# Minibinder design against a phage protein

The target is a phage protein.

Target sequence: MTLDQIIKWAINPALALLPPGMDTPAARVMLLSIGLQESRFEHRRQLVGRPPRPVGPAKSFWQGEEGGGMVRGVRLHAATRSLAAELYRARGVAPSDAAIWEAIEFDDVLAAGLARLLLWSDPQRLPAVGDEDGSWALYLRTWRPGAYTRGTPGERNALRAKWASNYGAAMREVIHAGTD

Starting minibinder sequence: MSEALRRMLASGMLRHQVMKQMRAVSPELYDRYAEAFRALSDPEELDELIGEVLERVARERGR

Predicted starting complex, target first:
Amino acid sequence: MTLDQIIKWAINPALALLPPGMDTPAARVMLLSIGLQESRFEHRRQLVGRPPRPVGPAKSFWQGEEGGGMVRGVRLHAATRSLAAELYRARGVAPSDAAIWEAIEFDDVLAAGLARLLLWSDPQRLPAVGDEDGSWALYLRTWRPGAYTRGTPGERNALRAKWASNYGAAMREVIHAGTD
Amino acid sequence: MSEALRRMLASGMLRHQVMKQMRAVSPELYDRYAEAFRALSDPEELDELIGEVLERVARERGR
């Protein structure tokens, strides 16, 4: 999907279900950057093996795992659990890790909202738009991507370089949407 | 198709409910439709597929 489609069909409706203060340009840049990094908005199930097959434990464009931050994390975290419960109810999903994890493969709005709540669970303020390094650090703290944590120095550098490209694309999209 | 249904499909809410119904009726068919779903990214194509799943759920329940 294009970034414009992701904004229209997932991010706008997800942020409309959350407190208005959670809808900021900085939050939108983070959601687009992470989705580009995790899936390029091309698949909703983790690709595993060679040839790659969509059978891995991560689901949605933001690649949430059943025991990960988007599912179990925001369900139990003191800062997000009440808002997450309201979101599950609005999306018609039972408040269990299994039900939430199943639903995010098919419901992009729920997935985007949980991704936003995961960012909210971090105790630091969102990095300002343009703070690419601060945004990278937040991504690492909240998503804890296995490709980075278990990566060689070369693999880590490649992932950081991908972030620069993805962050730039996300910023351009959010700035463009803001001028309409 | 009604505007309300289009909004539900675009929101993805109907998608997971239809897939949940398919799983309850036939885990084997659920796996096949989930594989087909994973091969698509365009919301309109996904919503067409979900319409097909809903029709199949109705046929399976009528057996």

All structures and outcomes here are computed predictions, not laboratory measurements.

## 1. R15K

The binder mutation R15K greatly reduces predicted binding. In the starting design, Arg15 on helix 1 lies against target Phe106 and forms a salt bridge with target Asp108, despite the nearby positive charge of target Arg44. With lysine, the binder has no reliable placement on the target. The charge is preserved, so arginine's reach or broad guanidinium group probably matters in this arrangement.

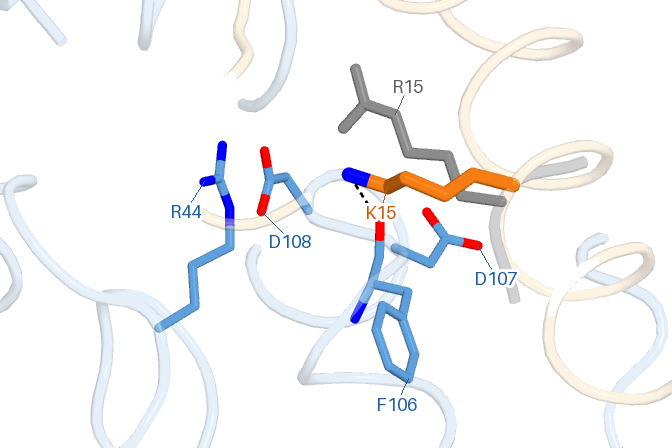
R15K near target Arg44, Phe106 and Asp108, with the old side chain gray, the new one orange and target residues blue. In every panel, a dashed line is a polar contact in that particular model; some don't hold up in repeat predictions, and the text doesn't count them.

## 2. L40F

Predicted binding is reduced by L40F. Binder Leu40, in the loop after helix 2, only grazes target Arg44, whereas phenylalanine rests against it and adds a backbone hydrogen bond. The binder shifts, gaining contacts through Arg15 and Arg38, while its Pro43 leaves target Met1. These changes do not clearly explain the result: added contacts need not make a better design.

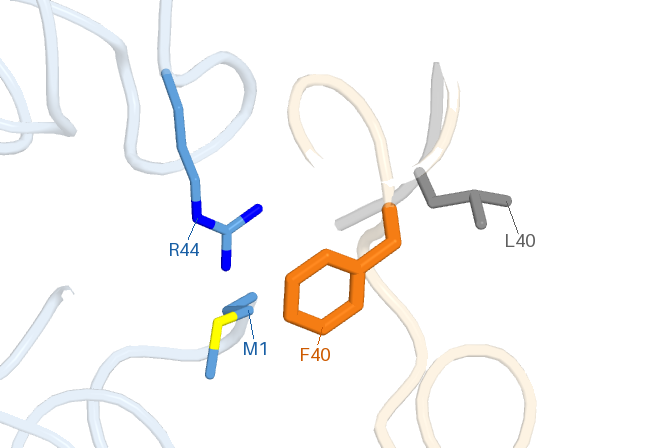
L40F beside target Met1 and Arg44.

## 3. S11L, R15Y, F37D, R38V

Together, S11L, R15Y, F37D and R38V sharply reduce predicted binding, and no dependable complex emerges. Binder Ser11 has little contact to lose, but Arg15 and Arg38 originally form salt bridges with target Asp108 and Glu105, respectively, and binder Phe37 meets target Phe106. Removing both positive charges and placing a carboxylate beside an aromatic ring could each be costly.

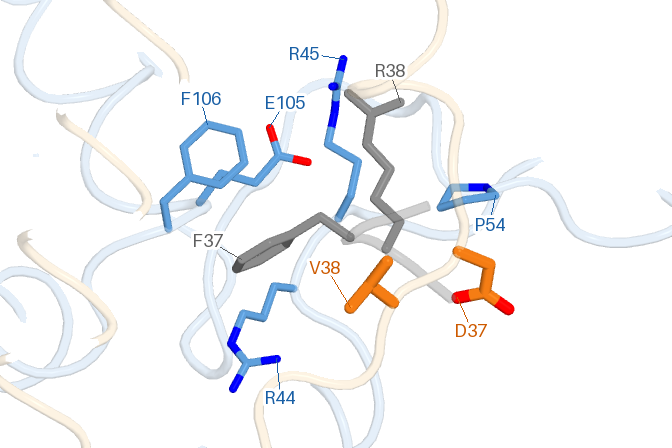
R38V and F37D, overlaid on the earlier design's pose, with target Arg45, Pro54, Glu105 and Phe106.

## 4. Y30M, A34V, F37L

With Y30M, A34V and F37L, predicted binding is greatly reduced. All three positions on helix 2 originally face target Phe106: Tyr30 and Phe37 press against it, and Ala34 brushes it. The replacements are hydrophobic, yet the binder's position becomes uncertain. This suggests that the patch depends on aromatic shape or a close fit as well as hydrophobicity.

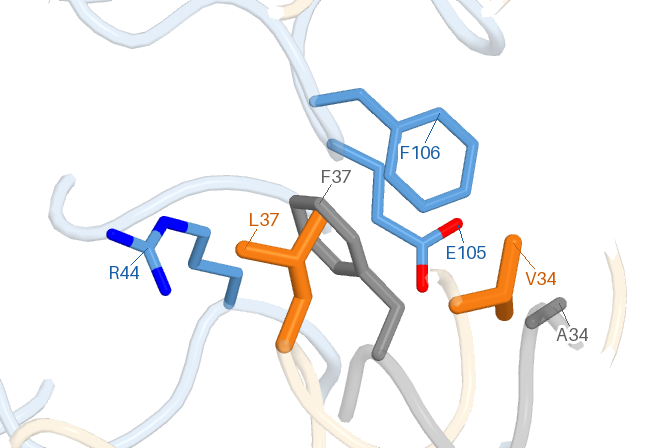
F37L and A34V near target Arg44, Glu105 and Phe106.

## 5. Y30F, F37Y, R38S, L46R

The combination of Y30F, F37Y, R38S and L46R reduces predicted binding, leaving no trustworthy bound structure. The binder's rings facing target Phe106 stay aromatic, but serine cannot reproduce Arg38's salt bridge to target Glu105 and is probably too short to reach target Arg45 and Pro54. On helix 3, L46R may also introduce repulsion from target Arg44, which leucine lightly touches.

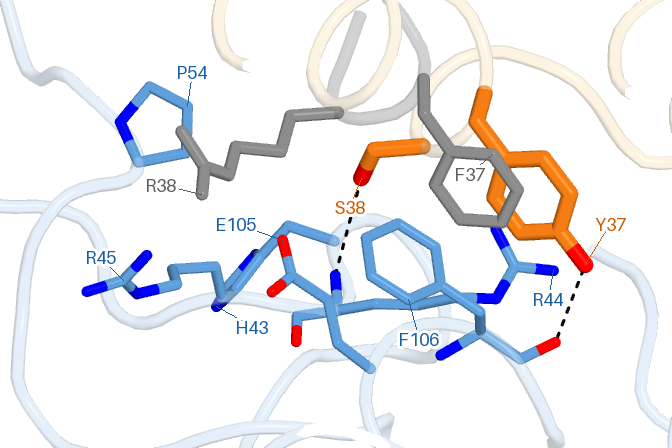
R38S and F37Y with target Arg45, Pro54, Glu105 and Phe106.

## 6. Q17Y, R23V, L46I

Predicted binding is strongly reduced by Q17Y, R23V and L46I, and the binder cannot be placed with confidence. Its original Gln17 and Leu46 only skim the target, while Arg23 on helix 1 forms a salt bridge with target Glu102. Losing that charge pair is a plausible cause, although the design does not isolate it.

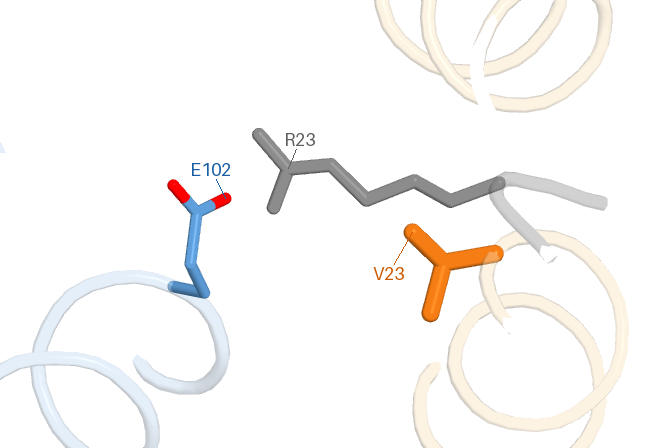
R23V opposite target Glu102.

## 7. S11R, M13K, Y30H, S41D

Introducing S11R, M13K, Y30H and S41D greatly reduces predicted binding. Originally, binder Ser11 and Met13 lie by target Arg91, binder Tyr30 contacts target Phe106, and binder Ser41 makes a backbone hydrogen bond with target Arg44. The mutations add charges and substitute a smaller, more polar ring. With no reliable complex to inspect, their effects cannot be separated.

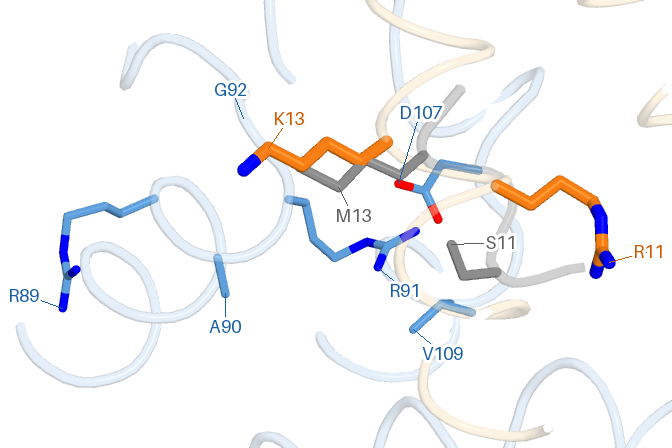
M13K and S11R near target Ala90, Arg91 and Asp107.

## 8. H16I, Y30N, F37D, L46M

The design carrying H16I, Y30N, F37D and L46M has much reduced predicted binding and no well-defined bound position. Binder His16 originally nestles among target Val93, Ala103 and Phe106 and hydrogen-bonds to the backbone of target Gly92. Isoleucine's side chain cannot make that bond. Y30N and F37D also strip aromatic partners from target Phe106, probably compounding the loss.

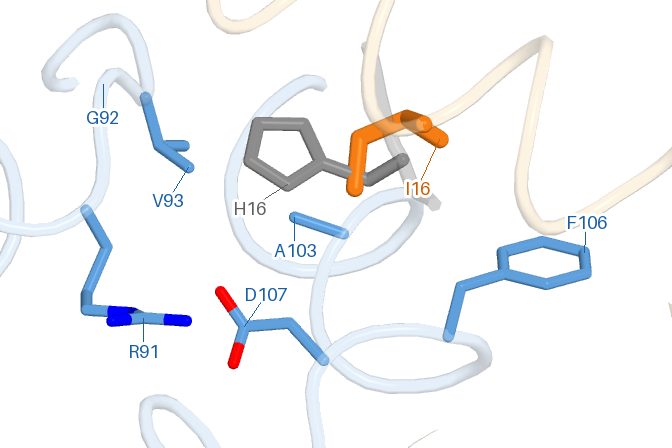
H16I among target Gly92, Val93, Ala103 and Phe106.

## 9. R38K

R38K alone sharply reduces predicted binding. From helix 2, Arg38 lies along target Arg45 and Pro54 and pairs with target Glu105; lysine yields no credible placement. Positive charge therefore seems insufficient. Arginine's flat guanidinium group can offer several hydrogen bonds and stack against another arginine, which may suit this site.

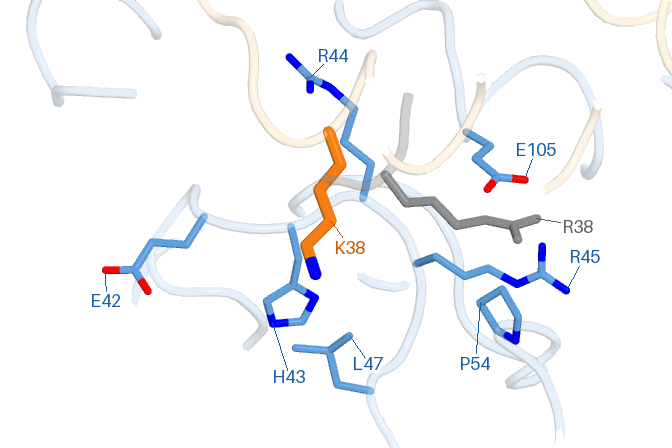
R38K beside target Arg45, Pro54 and Glu105.

## 10. G12R, R15F, F37Y, L40D

With G12R, R15F, F37Y and L40D, predicted binding is greatly reduced, and the complex is uncertain. Binder Gly12 sits close to target Arg91, Phe106 and Asp107, where arginine may not fit, and R15F removes the charge that pairs with target Asp108. The starting sequence remains the best design so far.

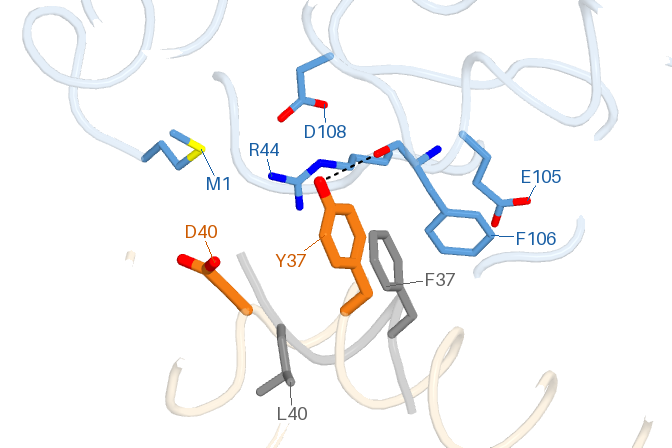
F37Y and L40D with target Met1, Arg44 and Phe106.

## 11. L9I, A36R, S41D, D42E

Combining L9I, A36R, S41D and D42E improves predicted binding, and all four are carried forward. In the binder's loop, position 41 trades its backbone hydrogen bond with target Arg44 for contact with target Met1, while Glu42 grazes target Gln5 and Trp9. Positions 9 and 36 have no persistent contact before or after.

The binder also shifts. Its Arg7 and Ala10 reach target Trp9, and its Ser11 forms a backbone hydrogen bond with target Asp108, although its Phe37 and Pro43 lose contact with target Phe106 and Met1, respectively. Closer engagement of helix 1 may explain the gain, but no single mutation can be credited.

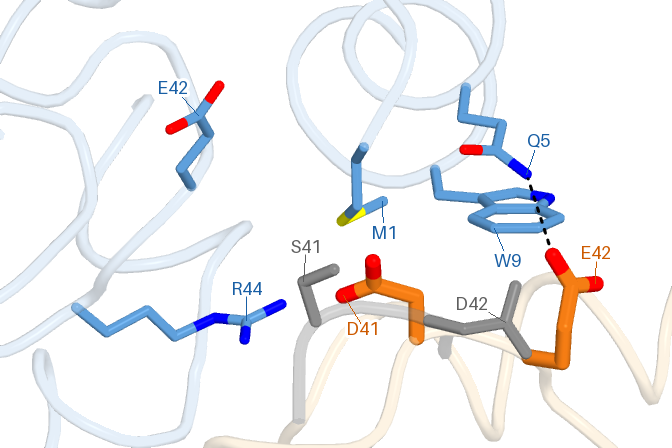
S41D and D42E near target Met1, Gln5, Trp9 and Arg44.

## 12. A4E, S11R, M13K

Predicted binding is improved by adding A4E, S11R and M13K to design 11, making this the best design so far. Binder Lys13 keeps methionine's contact with target Arg91 and adds a hydrogen bond to the backbone of target Ala90, as suits a long chain with a polar tip. Binder Arg11 has a backbone hydrogen bond with target Arg91 but loses serine's bonds to target Asp108 and Val109. Binder Glu4 just reaches target Lys8.

In another shift, binder Leu5 settles against target Asn12, Pro13 and Ala16, binder Arg7 and Ala10 leave target Trp9, and binder Arg15 moves away from target Arg44. New packing and less repulsion may both help. S11R and M13K also appear in design 7, so a poor combination does not rule out its individual mutations.

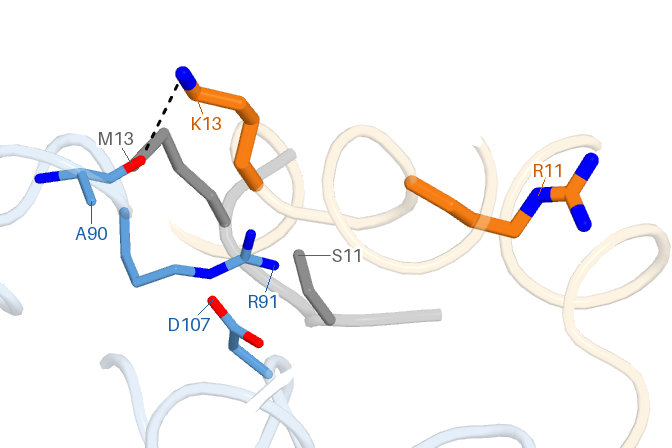
S11R and M13K, with the old binder overlaid on the new pose, beside target Ala90, Arg91 and Asp107.

## 13. R11Q, Q17F, E42Y

R11Q, Q17F and E42Y greatly reduce predicted binding relative to design 12. Binder positions 11 and 17 lose their hydrogen bonds with target Arg91 and Gly92, respectively. Binder Glu42, which by now rests against target Trp9, gives way to a tyrosine that only brushes it. Binder Phe37 and Leu40 also lose interactions, so the penalty may be spread across the interface.

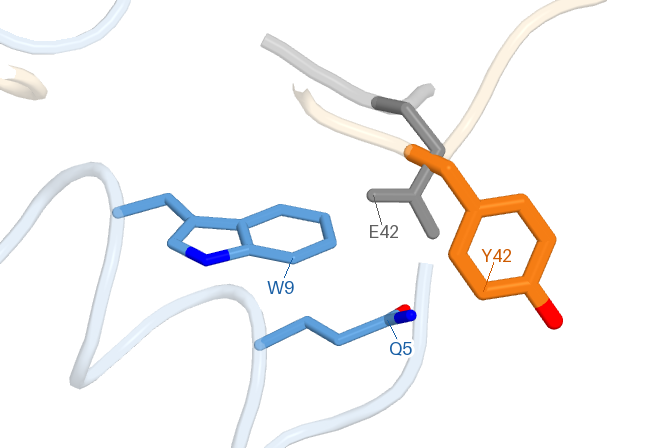
E42Y near target Gln5 and Trp9.

## 14. L5T, R15K, L46V

Applied to design 12, L5T, R15K and L46V improve predicted binding and are kept. Binder Thr5 retains target Pro13 but gives up Asn12 and Ala16, and binder Val46 loses leucine's slight contact with target Arg44. Binder Lys15 stays against target Phe106 and adds a hydrogen bond to its backbone, though it approaches the like charge of target Arg44. Elsewhere, binder Arg23 gains packing with target Glu102, while binder Arg11, Gln17 and Phe37 lose interactions.

These mixed changes do not readily explain the improvement. R15K may be tolerated here, unlike in design 1, because Arg15 no longer has a salt bridge with target Asp108 to lose.

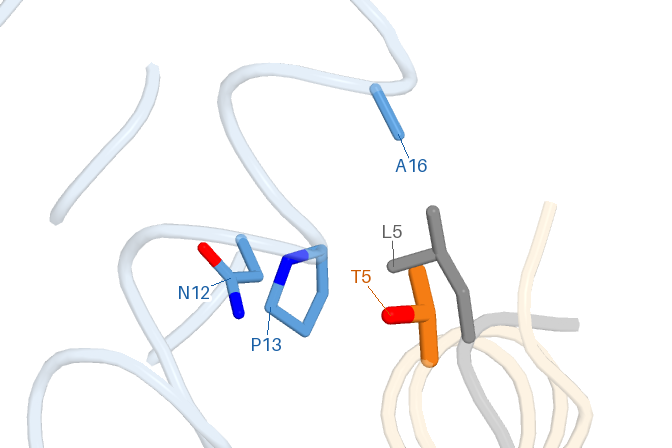
L5T beside target Asn12, Pro13 and Ala16.

## 15. M19L

Compared with design 14, M19L reduces predicted binding. Both side chains reach from helix 1 to target Phe106, but the surroundings rearrange. Binder Phe37 and Arg38 gain contact with that ring and Tyr30 loses it, while packing against target Glu102 and Pro54 is also lost. Flexible, unbranched methionine may fit this cluster better than leucine.

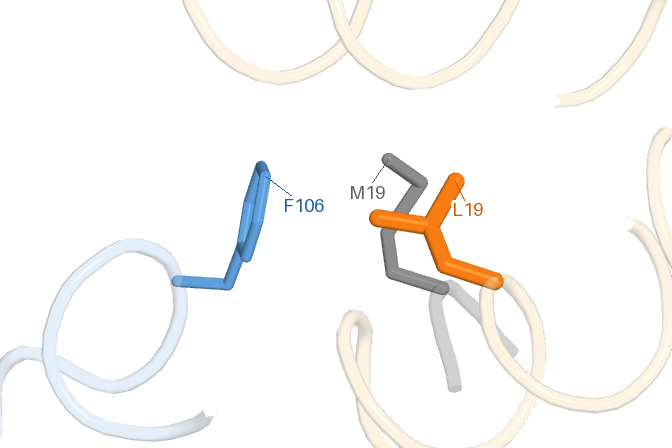
M19L against target Phe106.

## 16. M8A

Predicted binding is improved when M8A is made in design 14, and the mutation is kept. Like methionine, alanine on helix 1 contacts target Trp9 and Pro13, and binder Glu4 now reaches Trp9 too. The small, helix-favoring side chain may let the two surfaces fit more closely.

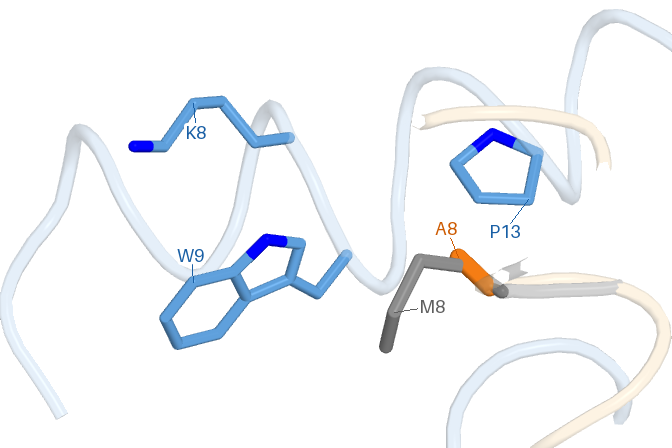
M8A near target Lys8, Trp9 and Pro13.

## What the predictions favor

Design 16 is the best overall, with a confidently modelled interface and greatly improved predicted binding over the start. It carries A4E, L5T, M8A, L9I, S11R, M13K, R15K, A36R, S41D, D42E and L46V.

Final sequence: MSEETRRAIARGKLKHQVMKQMRAVSPELYDRYAERFRALDEPEEVDELIGEVLERVARERGR

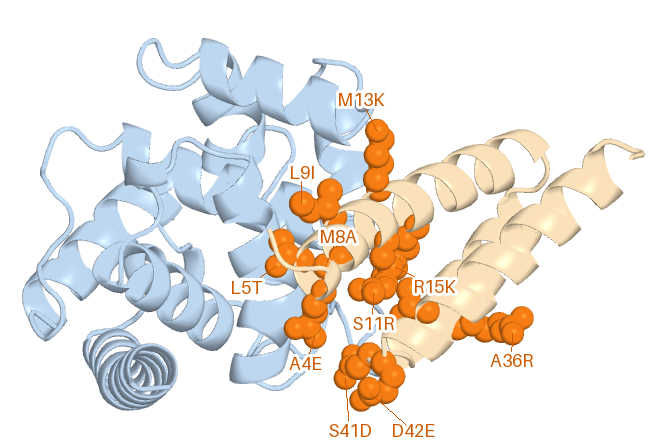
The final complex, with the target pale blue, the binder pale orange and side chains that differ from the start as orange spheres.

The predictions favor surrounding target Phe106 with the binder's Lys15, flexible Met19, aromatic Tyr30 and small Ala34. Alongside, binder His16 meets target Ala103, while binder Arg23 and Tyr30 offer a salt bridge and a hydrogen bond to target Glu102. Binder Arg38 rests on target Pro54, and arginine is favored there over lysine, at least in the starting design.

At the target helix bearing Trp9, Pro13 and Leu17, the favored binder presents Glu4 as a hydrogen-bond acceptor, compact Thr5 and Ala8, and hydrophobic Ile9 and Pro43. Of these, only Ala8 has an individually tested predicted benefit. Binder Lys13 supplies a hydrogen bond to the backbone of target Ala90, and binder Asp41 contacts target Met1.

The predictions disfavor methionine at binder position 8, leucine at 19 and phenylalanine at 40, along with combinations that remove His16, Arg23 or the aromatic rings facing target Phe106. At binder position 15, they favor keeping arginine as long as it pairs with target Asp108, and accept lysine once the binder has shifted.